The starting design was a 124-residue nanobody, modelled with its CDR loops and part of its framework against a helix-turn-helix transcriptional regulator from Clostridium. All structures were computer-generated, and effects on binding were predicted from them rather than measured.

Target sequence: MSNIGKLFKESRIKNGLTLQDVSIKTGVSQSYISRIENNFRKDPSVKVVKALSDVYELDFYKVIELML

Starting nanobody: QVQLVESGGGLVQPGGSLRLSCVASGFTLSGFELAYMGWFRQAPGKEREGLSLIAMSGPAETSYSDSVKGRFTISRDNAKNTVYLQMNSLKPEDTAVYYCVAGFDVGGTARFYWGQGTQVTVSS

Here is the predicted structure of the unmutated complex.
Amino acid sequence: MSNIGKLFKESRIKNGLTLQDVSIKTGVSQSYISRIENNFRKDPSVKVVKALSDVYELDFYKVIELML
Amino acid sequence: QVQLVESGGGLVQPGGSLRLSCVASGFTLSGFELAYMGWFRQAPGKEREGLSLIAMSGPAETSYSDSVKGRFTISRDNAKNTVYLQMNSLKPEDTAVYYCVAGFDVGGTARFYWGQGTQVTVSS
């Protein structure tokens, strides 16, 4: 089963970005991003998911499918 | 209860046009914020394909998949919680069931809903 937290963490690392880098690009706090990646926040807001997907150039529909 | 109702599908010849509509309802009293609506499709034996999204609050941000960019246009009517998909220059490979999707923010948590789908068939 795919996991949105795992996907986002792997995507961040693949893009060579720190939590701070992503926080600056998205306006989302580092702690919120970390909680998503570590599965402490399993259903983040749609707006946050869109922002992260844009930074990582992920297909937003594929990301939504993992959240369904 | 959140419901999405699609309409506007049907049979059309190649090069033709169709306009799909989707109305979202059933969410007015429970702290739901409608954030995004959009469209995906699925042809028999193929994976789902996301087509287009539009923001339902604030500026009307849109996005399109490469397969439909330039041919399909998404638009919204926020007063009616409705999204439209104008499909032009239709090809046989556009034949699929088209589904409306809506993403809500409920207490900072995303919830997604989709409709029953409407069939679009492009054939001579």

Numbering is sequential along each chain, not by an antibody scheme, and residues are the binder's unless marked as the target's. CDR3 followed the target loop D43 to S45, while A35, Y36, D105, A110 and F112 gathered around target V46 on the adjoining helix. L53 and V101 lay against target Y61, and framework W114 met target L68. Each mutant was made from and compared with the reference, the best design up to that point.

The first mutant combined E33→D and A35→V in CDR1, where E33 had formed a salt bridge with target K47 and A35 had touched target V46. Its predicted affinity was roughly maintained, and the reference stayed. The shorter D33 lost the bridge, while V35 reached both target V46 and K47, apparently to little effect.

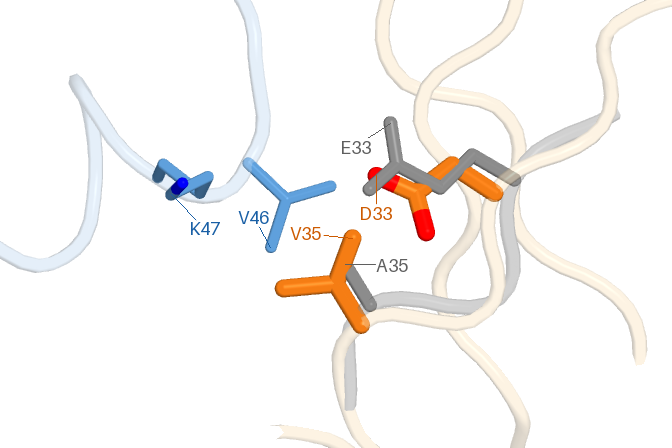
A35→V and E33→D beside target V46 and K47, with old side chains gray, new ones orange and target residues blue. Throughout, dashed lines are the polar contacts of just the one model drawn; only those that persist from model to model count as bonds in the text.

Y36→N and A110→Y changed a CDR1 ring resting on target V46 and K50, and a CDR3 alanine that touched target S45 and V46 and shared a backbone hydrogen bond with target P44. The computed verdict was greatly reduced binding. No reliable pose emerged; losing the ring, crowding the alanine's site, or both could have been responsible.

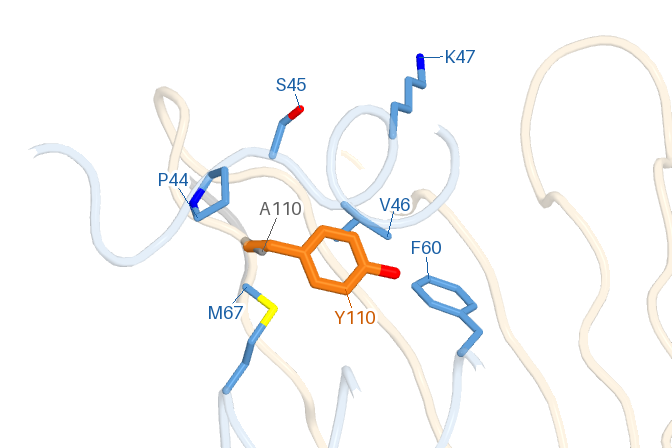
A110→Y laid onto the reference pose, with target P44, S45, V46, K47, F60 and M67.

D105→S replaced the CDR3 aspartate that lay against target S45 and V46 and hydrogen-bonded to the latter's backbone. The model estimated that this diminished binding. The mutant could not be placed with confidence. Aspartate suits the exposed backbone amides at the start of a helix, and a shorter, neutral serine probably served them less well.

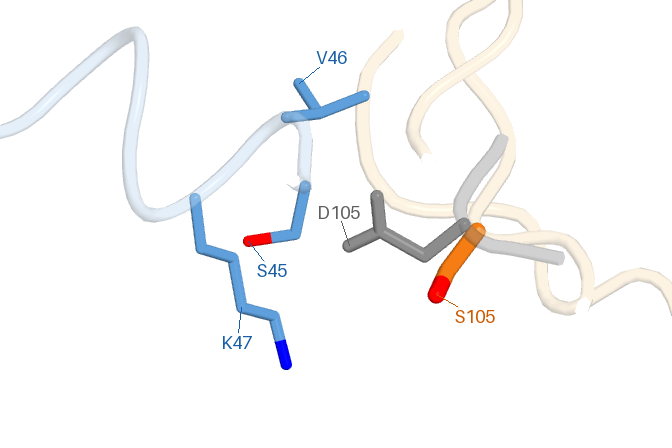
D105→S laid onto the reference pose, near target S45, V46 and K47.

E33→D alone shortened the acid paired with target K47. It appeared largely inconsequential for predicted binding. D33 again found no lasting partner, suggesting that this salt bridge had contributed little.

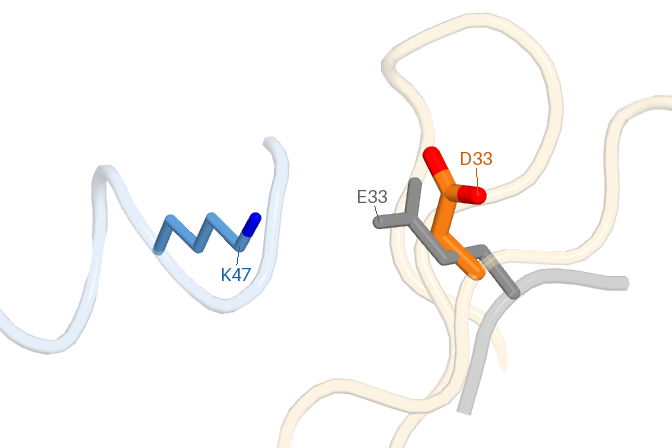
E33→D with target K47.

G107→R and T109→R put two arginines into CDR3, where G107 had lacked a consistent contact and T109 had touched target D43. Modelling suggested that the binder gained affinity, and this mutant became the reference. R109 lay against target D43 and formed a salt bridge with it, despite the nearby positive charge of target R41, while R107 remained unengaged. The bridge was a plausible reason, but neither mutation was tested alone.

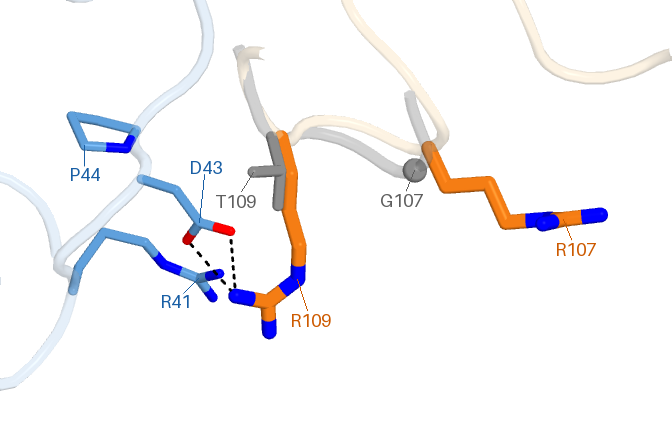
T109→R and G107→R with target R41, D43 and P44.

G108→Y and R111→Y replaced a glycine whose backbone hydrogen-bonded to that of target S45 and an arginine with no regular partner. The mutant's predicted affinity decreased sharply. Y108 only grazed target Y32, R41 and D43 to S45, Y111 stayed unengaged, and framework F40 lost contact with target Y61. The loop may have needed glycine's small size or flexibility, though the loss of R111 could also have mattered.

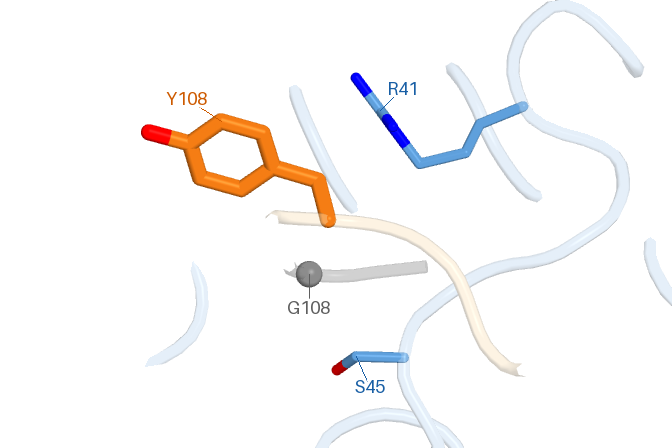
G108→Y with target R41 and S45.

D105→M put a hydrophobic chain in place of the aspartate bonded to the backbone of target V46. The predicted verdict was much weaker binding. No convincing pose was found, consistent with methionine being unable to replace the carboxylate's hydrogen bonding.

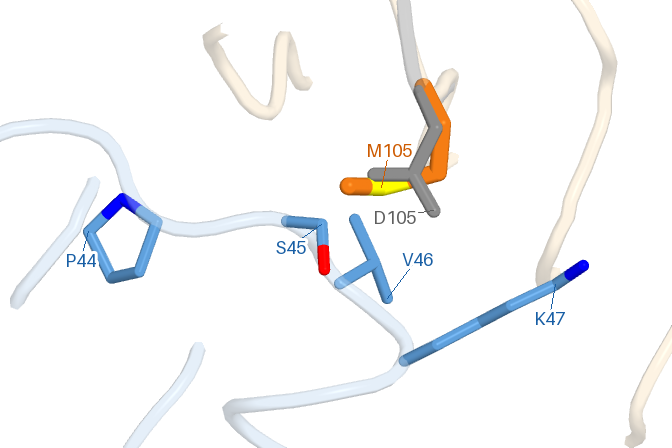
D105→M laid onto the reference pose, with target P44, S45, V46 and K47.

F112→N exchanged the CDR3 ring touching target V46, I64, M67 and L68 for a small amide. The model estimated that this boosted binding, so it was carried forward. N112 kept only target L68, but its neighbours rearranged: Y36 and L53 left target K50 and F60, respectively, for target I64, and F40 moved from target Y61 to L68. This repacking may have outweighed the hydrophobic contact given up.

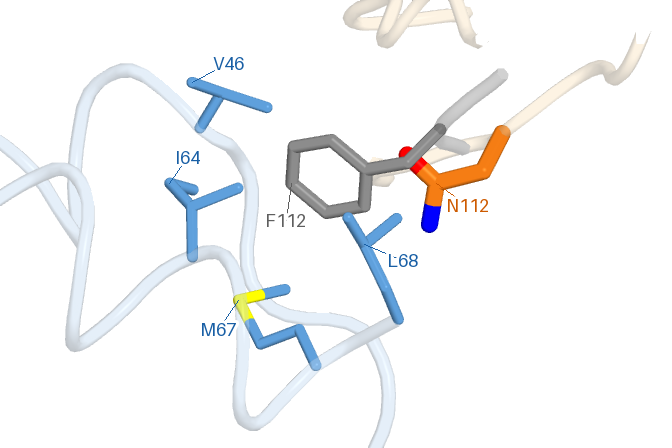
F112→N with target V46, I64, M67 and L68.

D105→K came with R111→G. In the current reference, D105 bonded to the backbone of target V46 and K47, and R111 formed a salt bridge with target D43. The pair appeared highly detrimental to predicted binding. The pose shifted, leaving K105 against target D43, G111 unengaged and A35 away from target V46, while framework E47 and R48 found target K62. Losing both polar anchors probably let the binder slide.

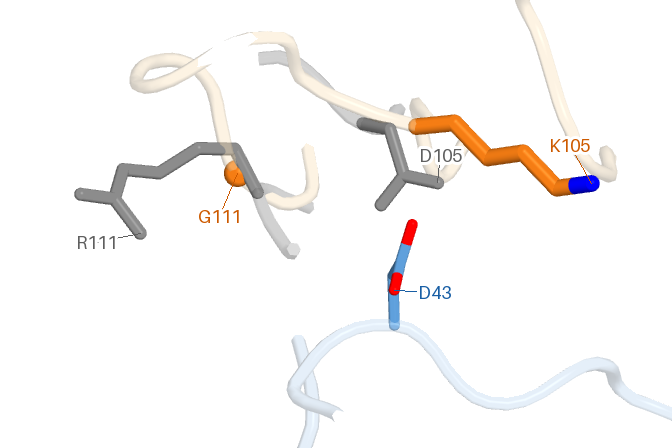
D105→K and R111→G near target D43, with the reference binder laid onto the mutant's pose.

Y36→H and R109→K altered the ring on target V46 and I64 and an arginine paired with target D43. Modelling suggested that the binder lost much of its affinity. Its placement was uncertain. The more polar histidine may have suited that hydrophobic patch poorly, but lysine's share could not be separated.

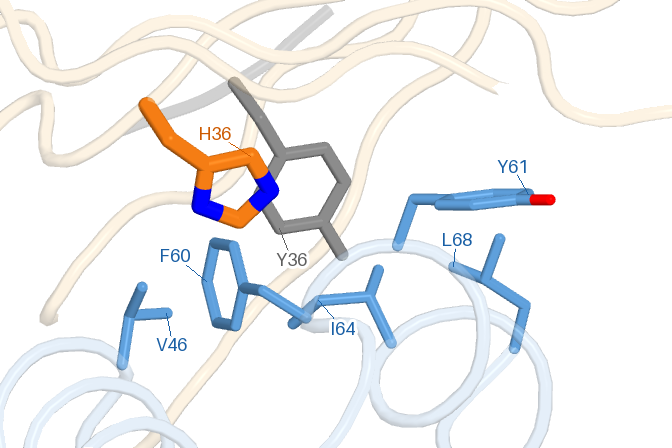
Y36→H with target V46, F60, Y61, I64 and L68.

Y36→F removed just the hydroxyl from the ring touching target V46 and I64. Predicted affinity was about maintained, and the reference kept tyrosine. F36 held both contacts and added target L68, while the G108 backbone gained a hydrogen bond to target Y32. The hydroxyl seemed dispensable.

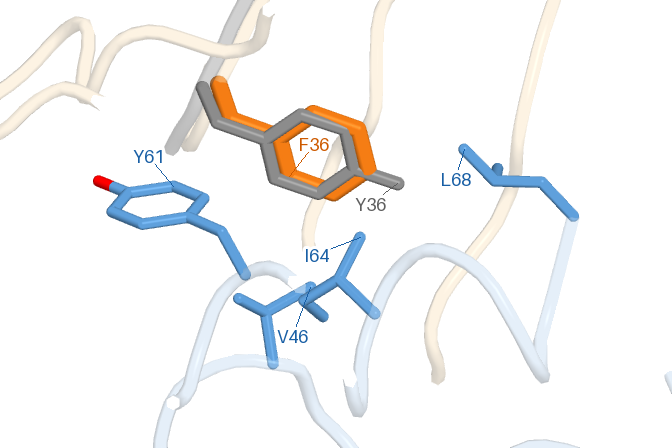
Y36→F with target V46, Y61, I64 and L68.

Y36→F was then paired with R109→H, changing both the ring on target V46 and I64 and a salt-bridge partner of target D43. The computed verdict was essentially unchanged binding, and neither was kept. F36 again added target L68, and H109 touched and hydrogen-bonded to target D43, suggesting that a hydrogen bond could stand in for this bridge.

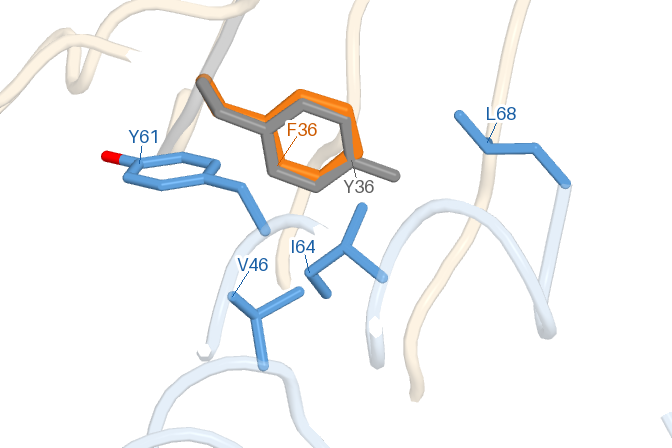
Y36→F in the double mutant, with target V46, Y61, I64 and L68.

Y36→A removed the entire ring from its place on target V46 and I64. The model estimated that this severely diminished binding. No dependable pose remained, probably because a methyl group could not cover the hydrophobic patch.

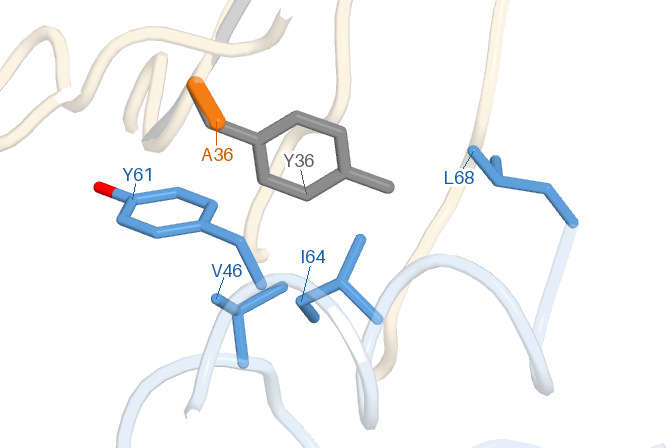
Y36→A laid onto the reference pose, with target V46, Y61, I64 and L68.

A35→I and N112→F enlarged residues touching target V46 and L68, respectively. Together they appeared detrimental to predicted binding. I35 reached target V46 and K47, and F112 regained its earlier contacts, but Y36 left target I64 for K50 and F60, and A55 and S63 lost target Y61. Crowding around target V46, from either mutation, may have been the cause.

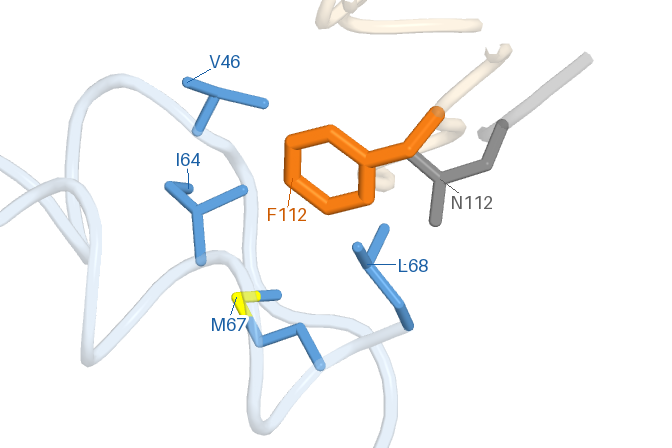
N112→F with target V46, I64, M67 and L68.

D105→P and R109→H replaced the aspartate holding the backbone of target V46 and K47 and an arginine bridging to target D43. Modelling suggested a large loss of affinity, with no trustworthy pose. Since H109 had been tolerated alongside F36, suspicion fell on proline, which lacks the carboxylate and constrains the loop.

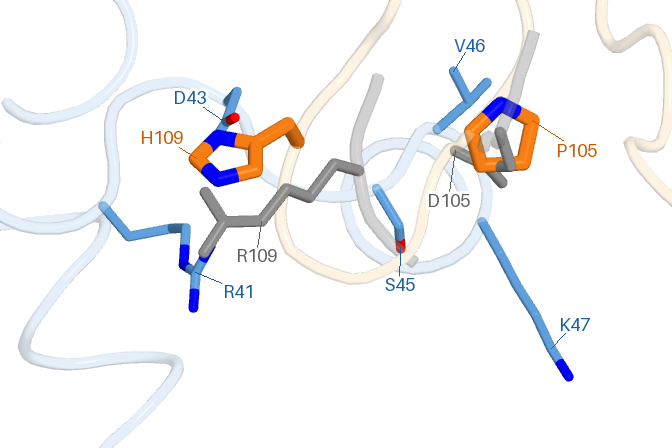
D105→P and R109→H laid onto the reference pose, with target R41, D43, S45, V46 and K47.

Y36→F and N112→F changed the tyrosine on target V46 and I64 and the asparagine on target L68. Predicted affinity increased, making this mutant the reference. F36 kept both contacts, F112 touched target M67 and L68, and F40 gained target E65. Y36→F alone had been neutral, and F112 had fared worse than asparagine beside Y36, so the gain probably depended on the two phenylalanines sharing the surface without competing.

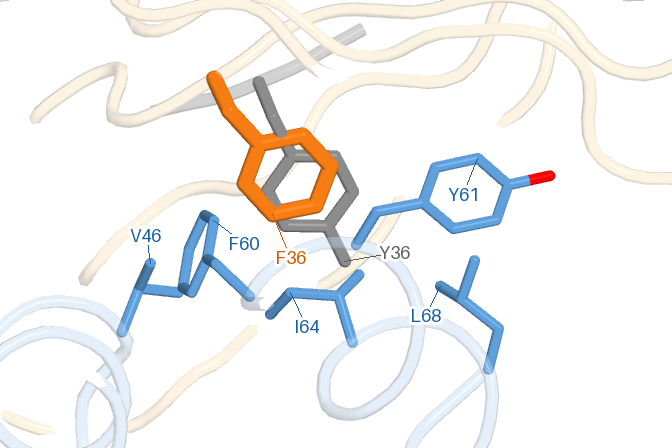
Y36→F with target V46, F60, Y61, I64 and L68.

F36→Y and G103→V restored the hydroxyl to the ring on target V46 and I64 and enlarged a CDR3 glycine that had no stable contact. The predicted verdict was reduced binding. V103 now occupied target V46 and I64, while Y36 touched target V46 and F60. Displacing the ring may have cost more than was gained from new backbone bonds joining G108 and A110 to the target loop.

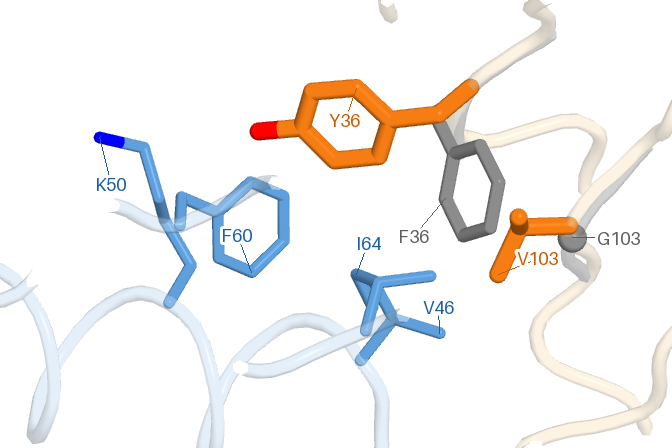
F36→Y and G103→V with target V46, K50, F60 and I64.

F36→M and R109→K replaced the ring on target V46 and I64 and an arginine paired with target D43. The model estimated that binding fell steeply. M36 merely brushed target V46, K109 touched target D43 without a salt bridge, and D105 lost its bond to target K47, although G108 and A110 gained backbone bonds. Either mutation could have weakened the hold.

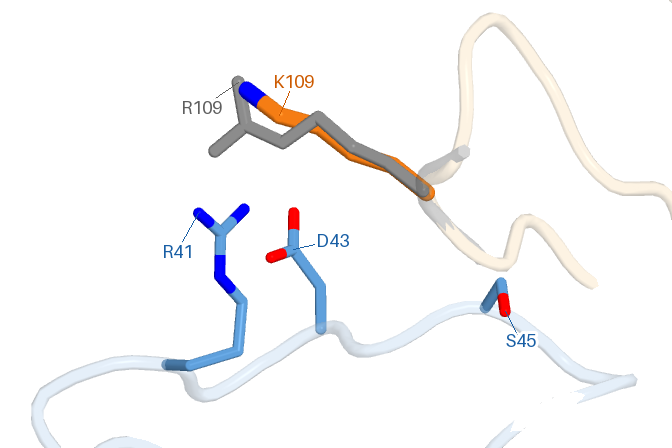
R109→K with target R41, D43 and S45.

The best design overall differed from the start by Y36→F, G107→R and T109→R. It was predicted to bind far better than the start, with moderate confidence in its modelled interface.

Final nanobody: QVQLVESGGGLVQPGGSLRLSCVASGFTLSGFELAFMGWFRQAPGKEREGLSLIAMSGPAETSYSDSVKGRFTISRDNAKNTVYLQMNSLKPEDTAVYYCVAGFDVRGRARFYWGQGTQVTVSS

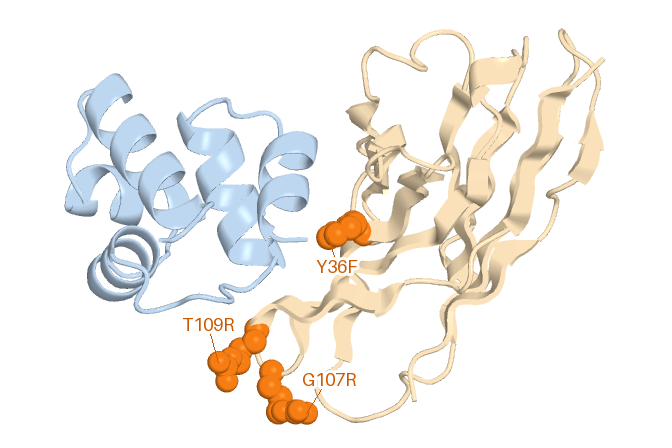
The whole final complex, with the target pale blue, the binder pale orange and side chains that differ from the start as orange spheres.

The predictions favored a binder that held the target's loop and adjoining helix end through polar contacts while covering the hydrophobic surface beside them. Aspartate at 105 bonded to the backbone of target V46 and K47, and every mutant lacking it fared worse. Target D43 was met by the A110 backbone and by arginines at 109 and 111, with histidine tolerated at 109. Target V46 and I64 called for phenylalanine or tyrosine at 36, best as F36 paired with F112 on target M67 and L68. F40, L53, S63 and W114 completed the cover from target Y61 to L68.

The predictions argued against removing the ring at 36, or adding bulk at 35 or 103 in combinations that moved it off target I64. Tyrosine at 108 or 110, lysine at 109 and replacement of R111 also deserved caution, though each was seen only in double mutants. Extra contacts alone did not ensure better predicted binding; how neighbouring side chains fitted together seemed to matter more.